Mutations in a minibinder against an archaeal MoaF-like protein

The target is a MoaF-like domain-containing protein from Archaea.

Target sequence: MRDFVGTTFEHEWTEGAYTGVIYRVEFISDTMLRWTGIAGFAKGRSDIQKYTLQKINDTISQFSWLANDGLSVIITYNFVTMRSFGVISTKTEQHVLRGSLRKLNSQ

Starting binder sequence: SEEADVNSPLVRHILKDVMRDMTEEEKRRYAKDEKAWMKAMREMGTKNADLVRRLWRRLRRLYG

Predicted structure:
Amino acid sequence: MRDFVGTTFEHEWTEGAYTGVIYRVEFISDTMLRWTGIAGFAKGRSDIQKYTLQKINDTISQFSWLANDGLSVIITYNFVTMRSFGVISTKTEQHVLRGSLRKLNSQ
Amino acid sequence: SEEADVNSPLVRHILKDVMRDMTEEEKRRYAKDEKAWMKAMREMGTKNADLVRRLWRRLRRLYG
Repeated sequence: MRDFVGTTFEHEWTEGAYTGVIYRVEFISDTMLRWTGIAGFAKGRSDIQKYTLQKINDTISQFSWLANDGLSVIITYNFVTMRSFGVISTKTEQHVLRGSLRKLNSQ
Repeated sequence: SEEADVNSPLVRHILKDVMRDMTEEEKRRYAKDEKAWMKAMREMGTKNADLVRRLWRRLRRLYG
């Protein structure tokens, strides 16, 4: 079982195209998460997302998925520094994002 | 280019999501009023003004 499963994070993008956008991210399992938009263009929206997990080491995990509109999403969390890195790719664009995390609770 | 920016897959993806709960009247109203659009998006917490302008240009193209 991953240390972060059952944990909810507040994730703010602080650099890049999504700067100012905040999600609440609940890791339901090592294949399913729920995100809720807290601020920015996704505010008030929520969905369950199937994702692929790659545990890089005990501190760093990577989460990836394909969105319905052909966006490829790859996000890396560092659970010690509480920083994130993301790449959103399309056929013609690539966007590098950086963010921060705050742990809300663990059930 | 402006045309490439308007047709960016990222711009299309985000705008589709933003418009999900907007009425047709709201879309047309914002398409004609960039200042109101920029204000509304900033009040939601979106801080990337360049992205918000790119979203507006596509909205204008679709509904303006």

All structures and binding outcomes described here are computer predictions, not measurements.

The first mutant changes the binder's Thr46 to Ala, removing a loop hydroxyl that hydrogen-bonds to the backbone of target Phe41. Predicted binding is much weaker. No reliable pose emerges, which suggests that the starting loop depends on its threonine.

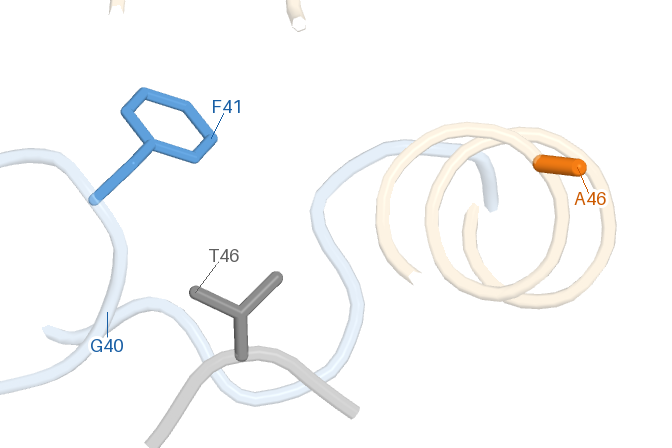
Thr46 to Ala is overlaid on the earlier pose near target Gly40 and Phe41, with the old side chain gray, the new one orange and target residues blue. The close-ups each come from a single predicted structure, whose polar contacts are dashed; a bond that most other predictions lack is treated as absent in the text.

Pro9 to Asp, Leu10 to Thr and Asn48 to Ser come together. Pro9 rests on target Thr90, Leu10 on Tyr18 and His95, and Asn48 hydrogen-bonds to the backbone of Ala17. The mutant is predicted to bind far worse, with no dependable placement. Lost nonpolar contact and a shorter reach at position 48 could both contribute.

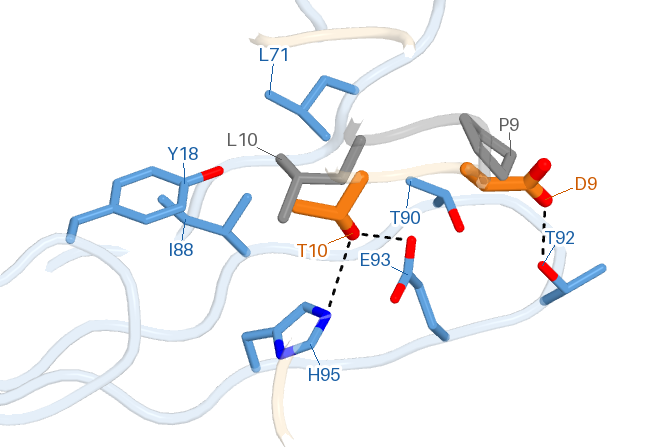
Leu10 to Thr and Pro9 to Asp are shown with nearby target residues, including Tyr18, Thr90 and His95.

Arg20 to Tyr replaces a binder residue that lies against target Arg45 despite their like charges. The mutation is predicted to be harmful, and the pose becomes uncertain. Relief of repulsion should help, so the contacts do not readily explain this.

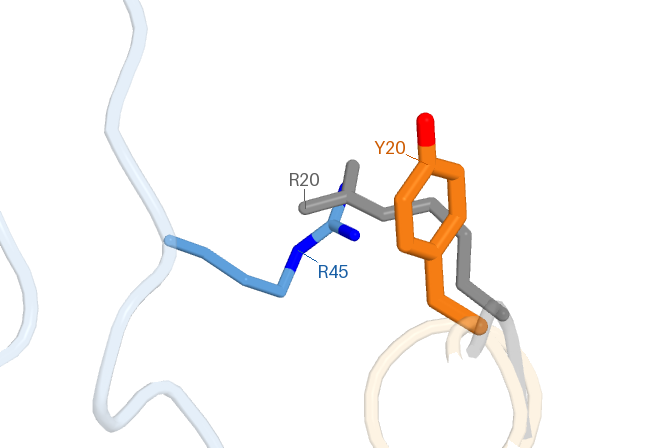
Arg20 to Tyr is shown beside target Arg45.

The next mutant combines Pro9 to His, Asp21 to Glu and Gly45 to Asn. Pro9 touches target Thr90, Asp21 has no steady partner, and Gly45 grazes the target around Val21 and Gly40. It is expected to be a much weaker binder and cannot be placed reliably. The loop may need glycine's flexibility, though no mutation is tested alone.

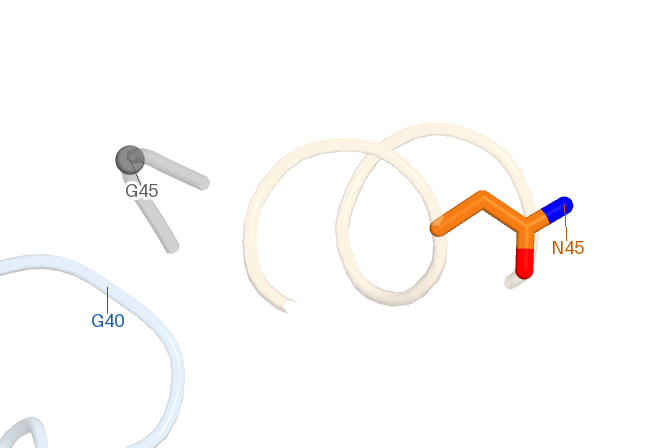
Gly45 to Asn is overlaid on the earlier pose near target Gly40.

Lys16 to Tyr, Asp17 to Trp and Val18 to Asp alter the binder's second helix. Lys16 makes no lasting contact, Asp17 forms a salt bridge with target Arg45, and Val18 leans on Phe41. Predicted binding is far weaker, leaving the arrangement unresolved. Losing the salt bridge and putting a charge beside an aromatic ring are both plausible costs.

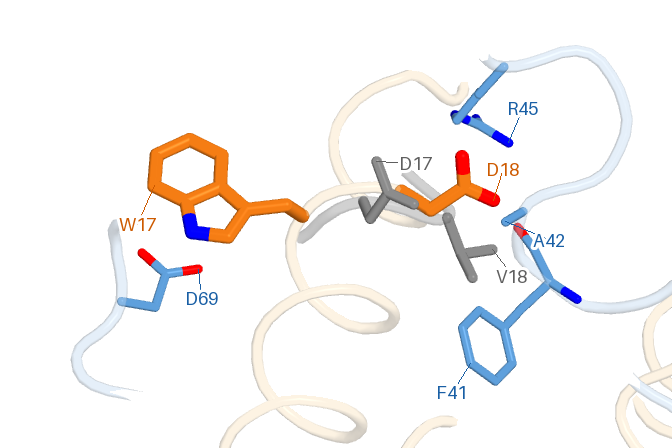
Asp17 to Trp and Val18 to Asp are overlaid on the earlier pose with target Phe41, Ala42, Arg45 and Asp69.

Asp17 to Asn tests that salt bridge to target Arg45 alone. This mutant is predicted to bind worse and lacks a trustworthy pose. Asparagine has nearly the shape of aspartate, so the negative charge probably matters.

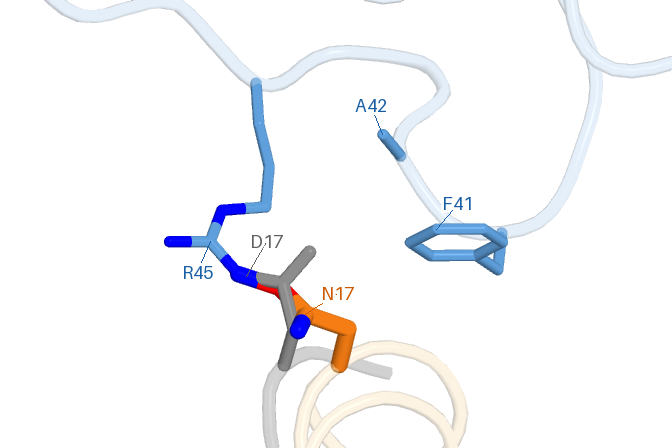
Asp17 to Asn is shown with target Phe41, Ala42 and Arg45.

Ile14 to Glu changes a second-helix residue nestled against target Tyr18 and Phe41. It is predicted to be very harmful. No clear complex forms in the model, probably because a carboxylate is costly to bury against aromatic rings.

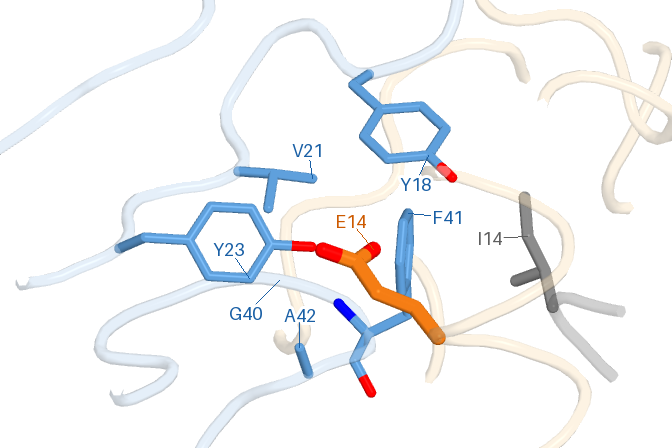
Ile14 to Glu is overlaid on the earlier pose among target residues including Tyr18 and Phe41.

Ser8 to His replaces a loop residue that hydrogen-bonds to target Glu93. The result is expected to be a far weaker binder, and its position is uncertain. Histidine can also donate a hydrogen bond, but its ring may be too bulky where the small hydroxyl fits.

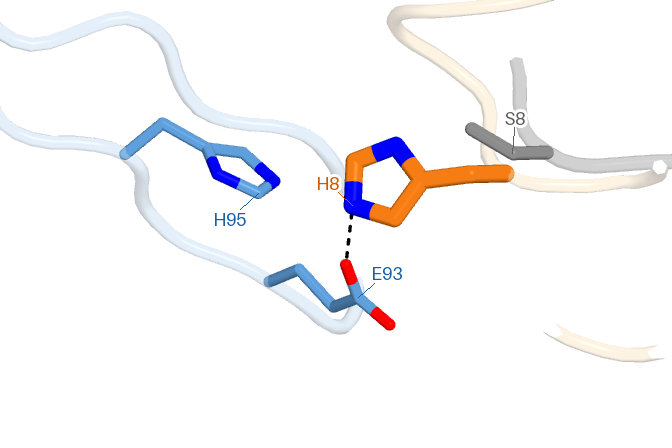
Ser8 to His is shown with target Glu93 and His95.

Met44 to Leu falls in the fourth helix, where methionine lies on target Gly40 and Phe41 and shares a backbone hydrogen bond with Gly40. The mutation is predicted to be harmless, with no clear gain. Leucine keeps that bond and touches Gly40 and Lys43. The binder's Met41, Thr46 and Leu51 now meet Phe41, perhaps offsetting the lost methionine contact and Thr46 hydrogen bond. The starting sequence remains the working design.

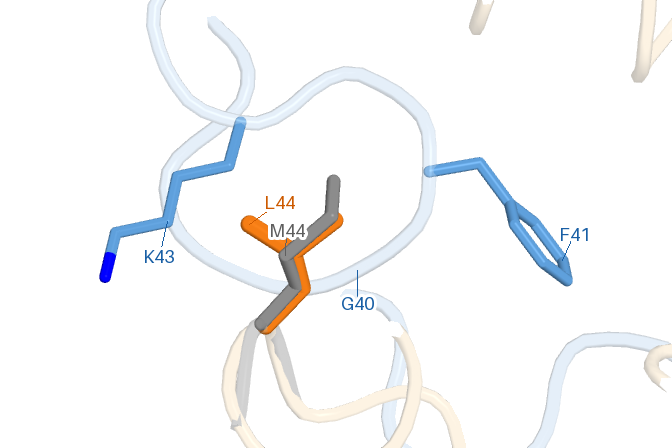
Met44 to Leu is shown with target Gly40, Phe41 and Lys43.

Lys47 to Tyr alters a loop residue that lies along target Thr19 and Gly20 and pairs its backbone with Thr19. Predicted binding is weaker, without a settled pose. Tyrosine could make the same backbone bond, so its rigid ring may simply fit less well than a flexible chain.

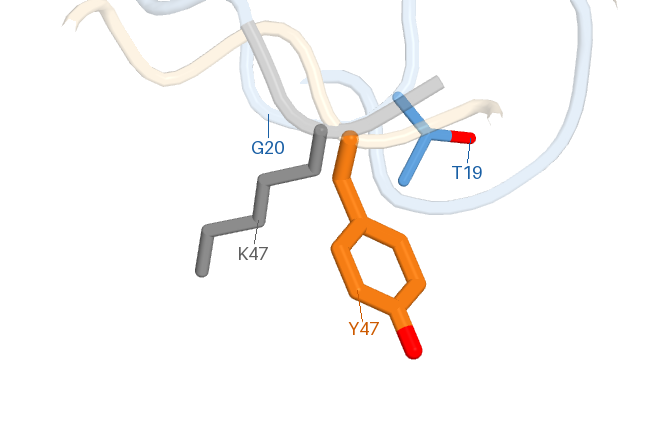
Lys47 to Tyr is shown with target Thr19 and Gly20.

Met44 to Arg returns to the methionine on target Gly40 and Phe41. This mutant is predicted to bind better and becomes the working design. Arginine retains the backbone bond, and its side chain hydrogen-bonds to the backbone of Gly40 and Phe41. Thr46 gives up its own bond to Phe41 and, with Leu51 and Leu55, packs against that residue. Leucine at 44 causes a similar rearrangement without benefit, so arginine's hydrogen bonds are the likely advantage.

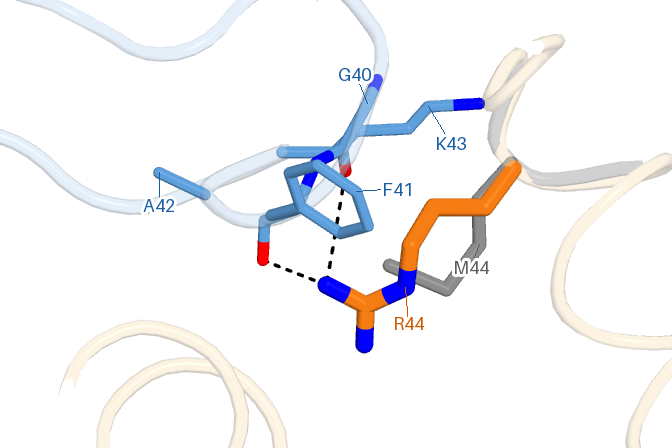
Met44 to Arg is shown with target Gly40, Phe41, Ala42 and Lys43.

Ala49 to Pro changes the start of the fifth helix, which has no steady contact with the target there. The mutation is predicted to be helpful and is carried forward. Proline makes no lasting contact either, and the Arg44 side chain loses its bond to target Gly40, so contacts do not explain the gain. Proline often suits the start of a helix and may steady the preceding loop.

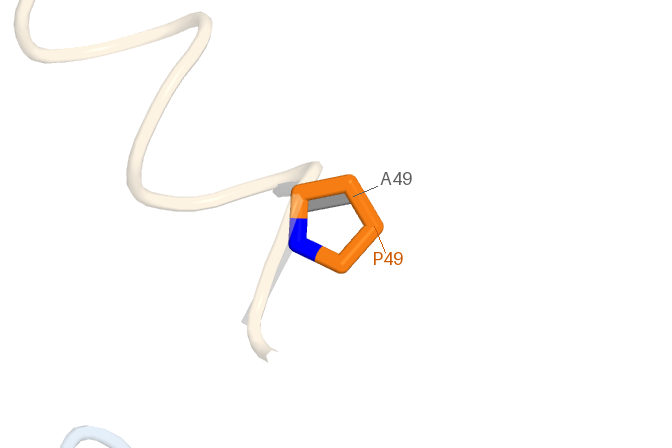
Ala49 to Pro is shown, with no target residue close enough to be drawn.

Ser8 to Ala, Ile14 to Val and Asn48 to Thr are introduced together. Ser8 hydrogen-bonds to target Glu93, Ile14 meets Tyr18 and Phe41, and Asn48 bonds to the Ala17 backbone. The mutant is predicted to bind far worse than the working design, and no convincing pose is found. It drops a hydroxyl, trims a nonpolar side chain and removes an amide, any of which might be responsible.

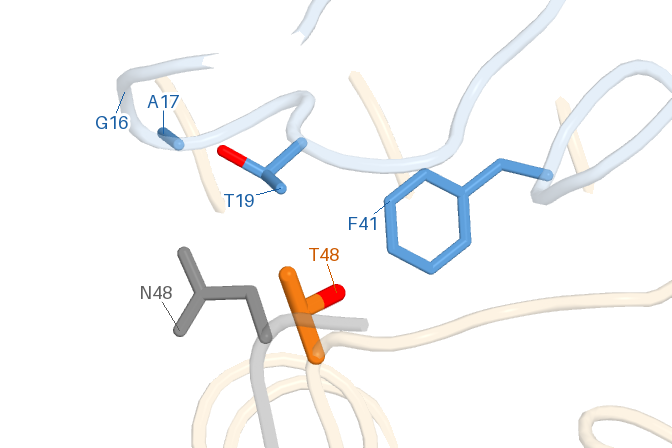
Asn48 to Thr is shown with target Gly16, Ala17, Thr19 and Phe41.

Another mutant carries Ile14 to Tyr, Arg44 to Asp and Leu51 to Glu. All three original residues contact target Phe41, Arg44 through its backbone and the others by packing. Predicted binding is much weaker, and the placement is unreliable. Aspartate cannot donate arginine's hydrogen bonds, glutamate brings charge to a nonpolar patch, and tyrosine may crowd it.

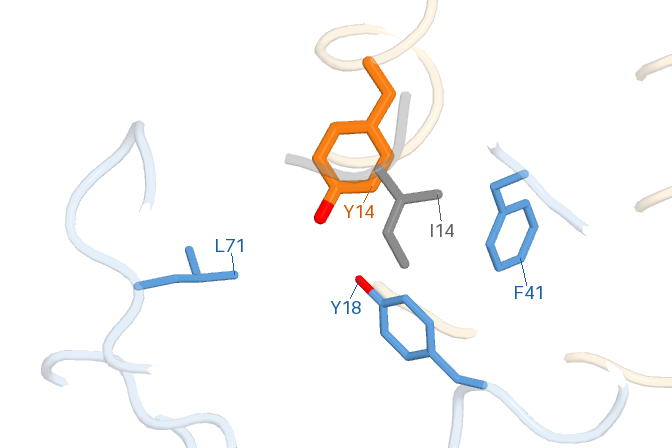
Ile14 to Tyr is overlaid on the earlier pose with target Tyr18, Phe41 and Leu71.

Thr46 to Ala is now tried in the working design, where threonine rests on target Gly40 and Phe41 without its original hydrogen bond. The mutation is predicted to be harmful. Alanine still touches Phe41 but leaves Gly40, while Arg44 trades packing on Gly40 for a side-chain hydrogen bond to its backbone. The smaller residue may leave the loop less snug.

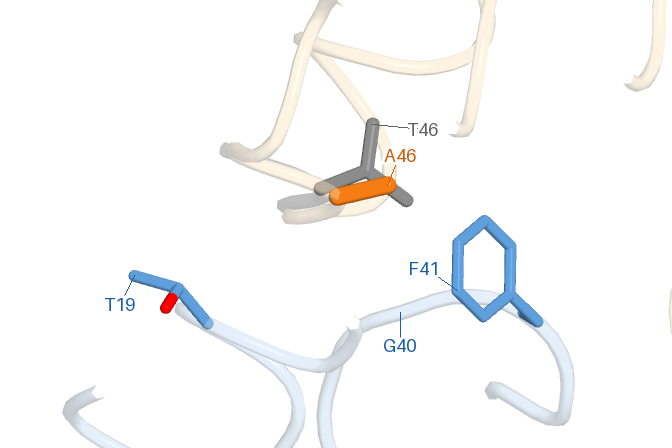
Thr46 to Ala is shown with target Thr19, Gly40 and Phe41.

Ile14 to Leu, Thr46 to Ala and Leu51 to Met change three residues on target Phe41, which also touch Tyr18, Gly40 and Ala17, respectively. This mutant is expected to be a far stronger binder and becomes the working design. All three new residues pack on Phe41, joined by the binder's Met41, and Leu14 retains Tyr18. Leu10 gains contact with target Glu93 and His13 hydrogen-bonds to Asp69, while Asn48 loses its bond to Ala17. Since Ala46 alone is unfavorable, the gain probably comes from one or both of its companions, or from their joint repacking around the ring.

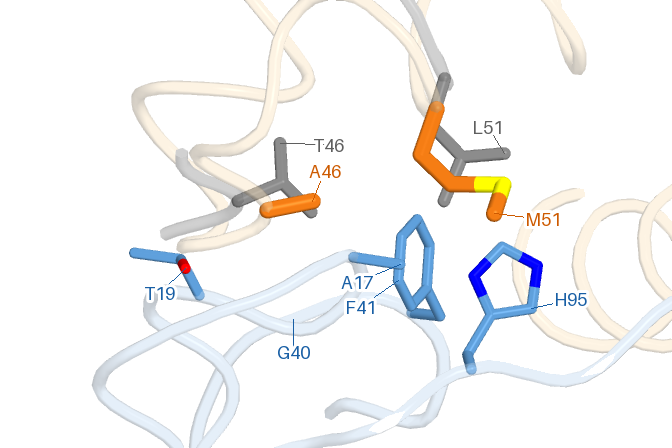
Thr46 to Ala and Leu51 to Met are shown with target residues including Ala17, Gly40 and Phe41.

Pro9 to Leu, His13 to Tyr and Arg44 to Glu follow. Pro9 sits on target Thr90, His13 bonds to Asp69 and touches Leu71, and Arg44 bonds to the backbone of Gly40, Phe41 and Lys43. The combination is predicted to be very harmful and yields no credible pose. Glutamate is likely a poor partner for backbone carbonyls, although the other mutations may share the cost.

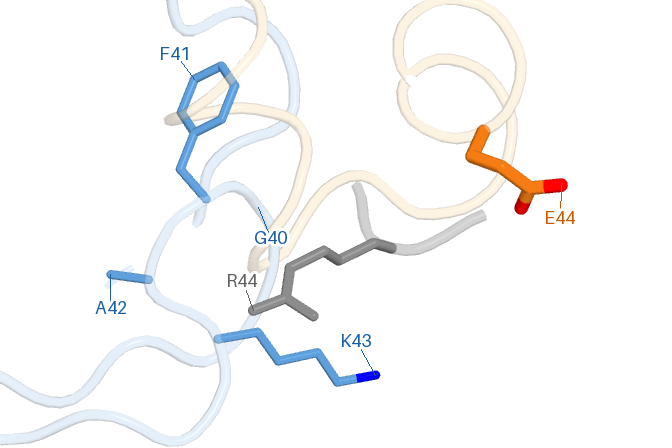
Arg44 to Glu is overlaid on the earlier pose with target Gly40, Phe41, Ala42 and Lys43.

Leu10 to Ile, Leu14 to Ile and Arg44 to Ala are also combined. Leu10 contacts target Leu71, Glu93 and His95, Leu14 contacts Tyr18 and Phe41, and Arg44 holds the loop from Gly40 to Lys43. The mutant is predicted to bind much worse, with its position in doubt. Alanine forfeits arginine's side-chain bonds, and the β-branched isoleucines may pack differently, but these effects cannot be separated.

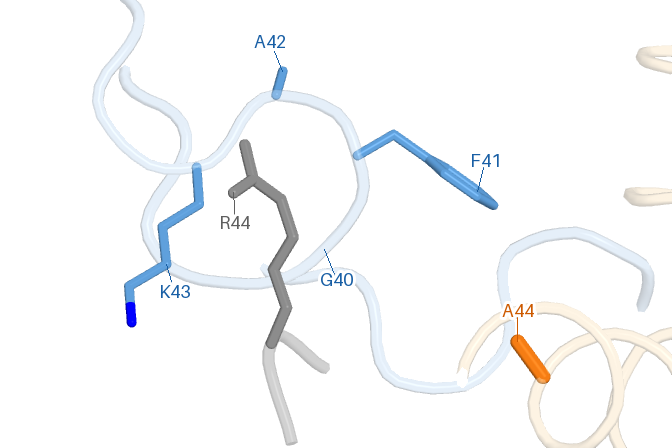
Arg44 to Ala is overlaid on the earlier pose with target Gly40, Phe41, Ala42 and Lys43.

The best design overall carries Ile14 to Leu, Met44 to Arg, Thr46 to Ala, Ala49 to Pro and Leu51 to Met. It is predicted to bind far better than the starting binder, with a confidently modelled interface.

Final binder sequence: SEEADVNSPLVRHLLKDVMRDMTEEEKRRYAKDEKAWMKAMRERGAKNPDMVRRLWRRLRRLYG

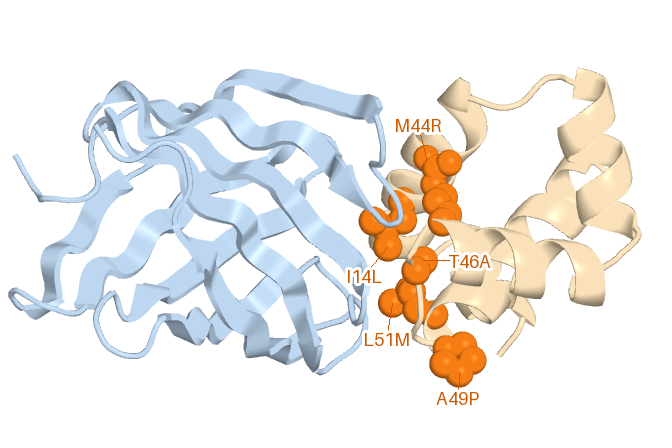
The final complex is shown with the target pale blue, the binder pale orange and side chains that differ from the start as orange spheres.

The predictions favor a nonpolar enclosure for target Phe41, built from the binder's Leu14, Val18, Met41, Ala46, Met51 and Leu55, with Leu14 also covering Tyr18. Ala46 is favored only alongside Leu14 and Met51. Beside this cluster, position 44 does best with arginine, which donates hydrogen bonds to the target backbone, and proline is preferred just off the interface at 49. In the adjoining loop, Gly45 and Lys47 pair their backbones with target Val21 and Thr19, and Asn48 bonds to the backbone of Gly16.

Around this center, the modelled interface has Pro9 on target Thr90 and Leu10 on Leu71 and His95. Polar partners complete it: Ser8 and Arg54 for Glu93, His13 and Lys16 for Asp69, and an aspartate for Arg45, supplied by Asp17 at the start and Asp21 at the end. The predictions disfavor a carboxylate at 14, loss of the charge at 17 in the starting design, and aromatic rings at 8, 20 or 47. Acidic residues at 18, 44 or 51 also look unfavorable, though they appear only in combined mutants.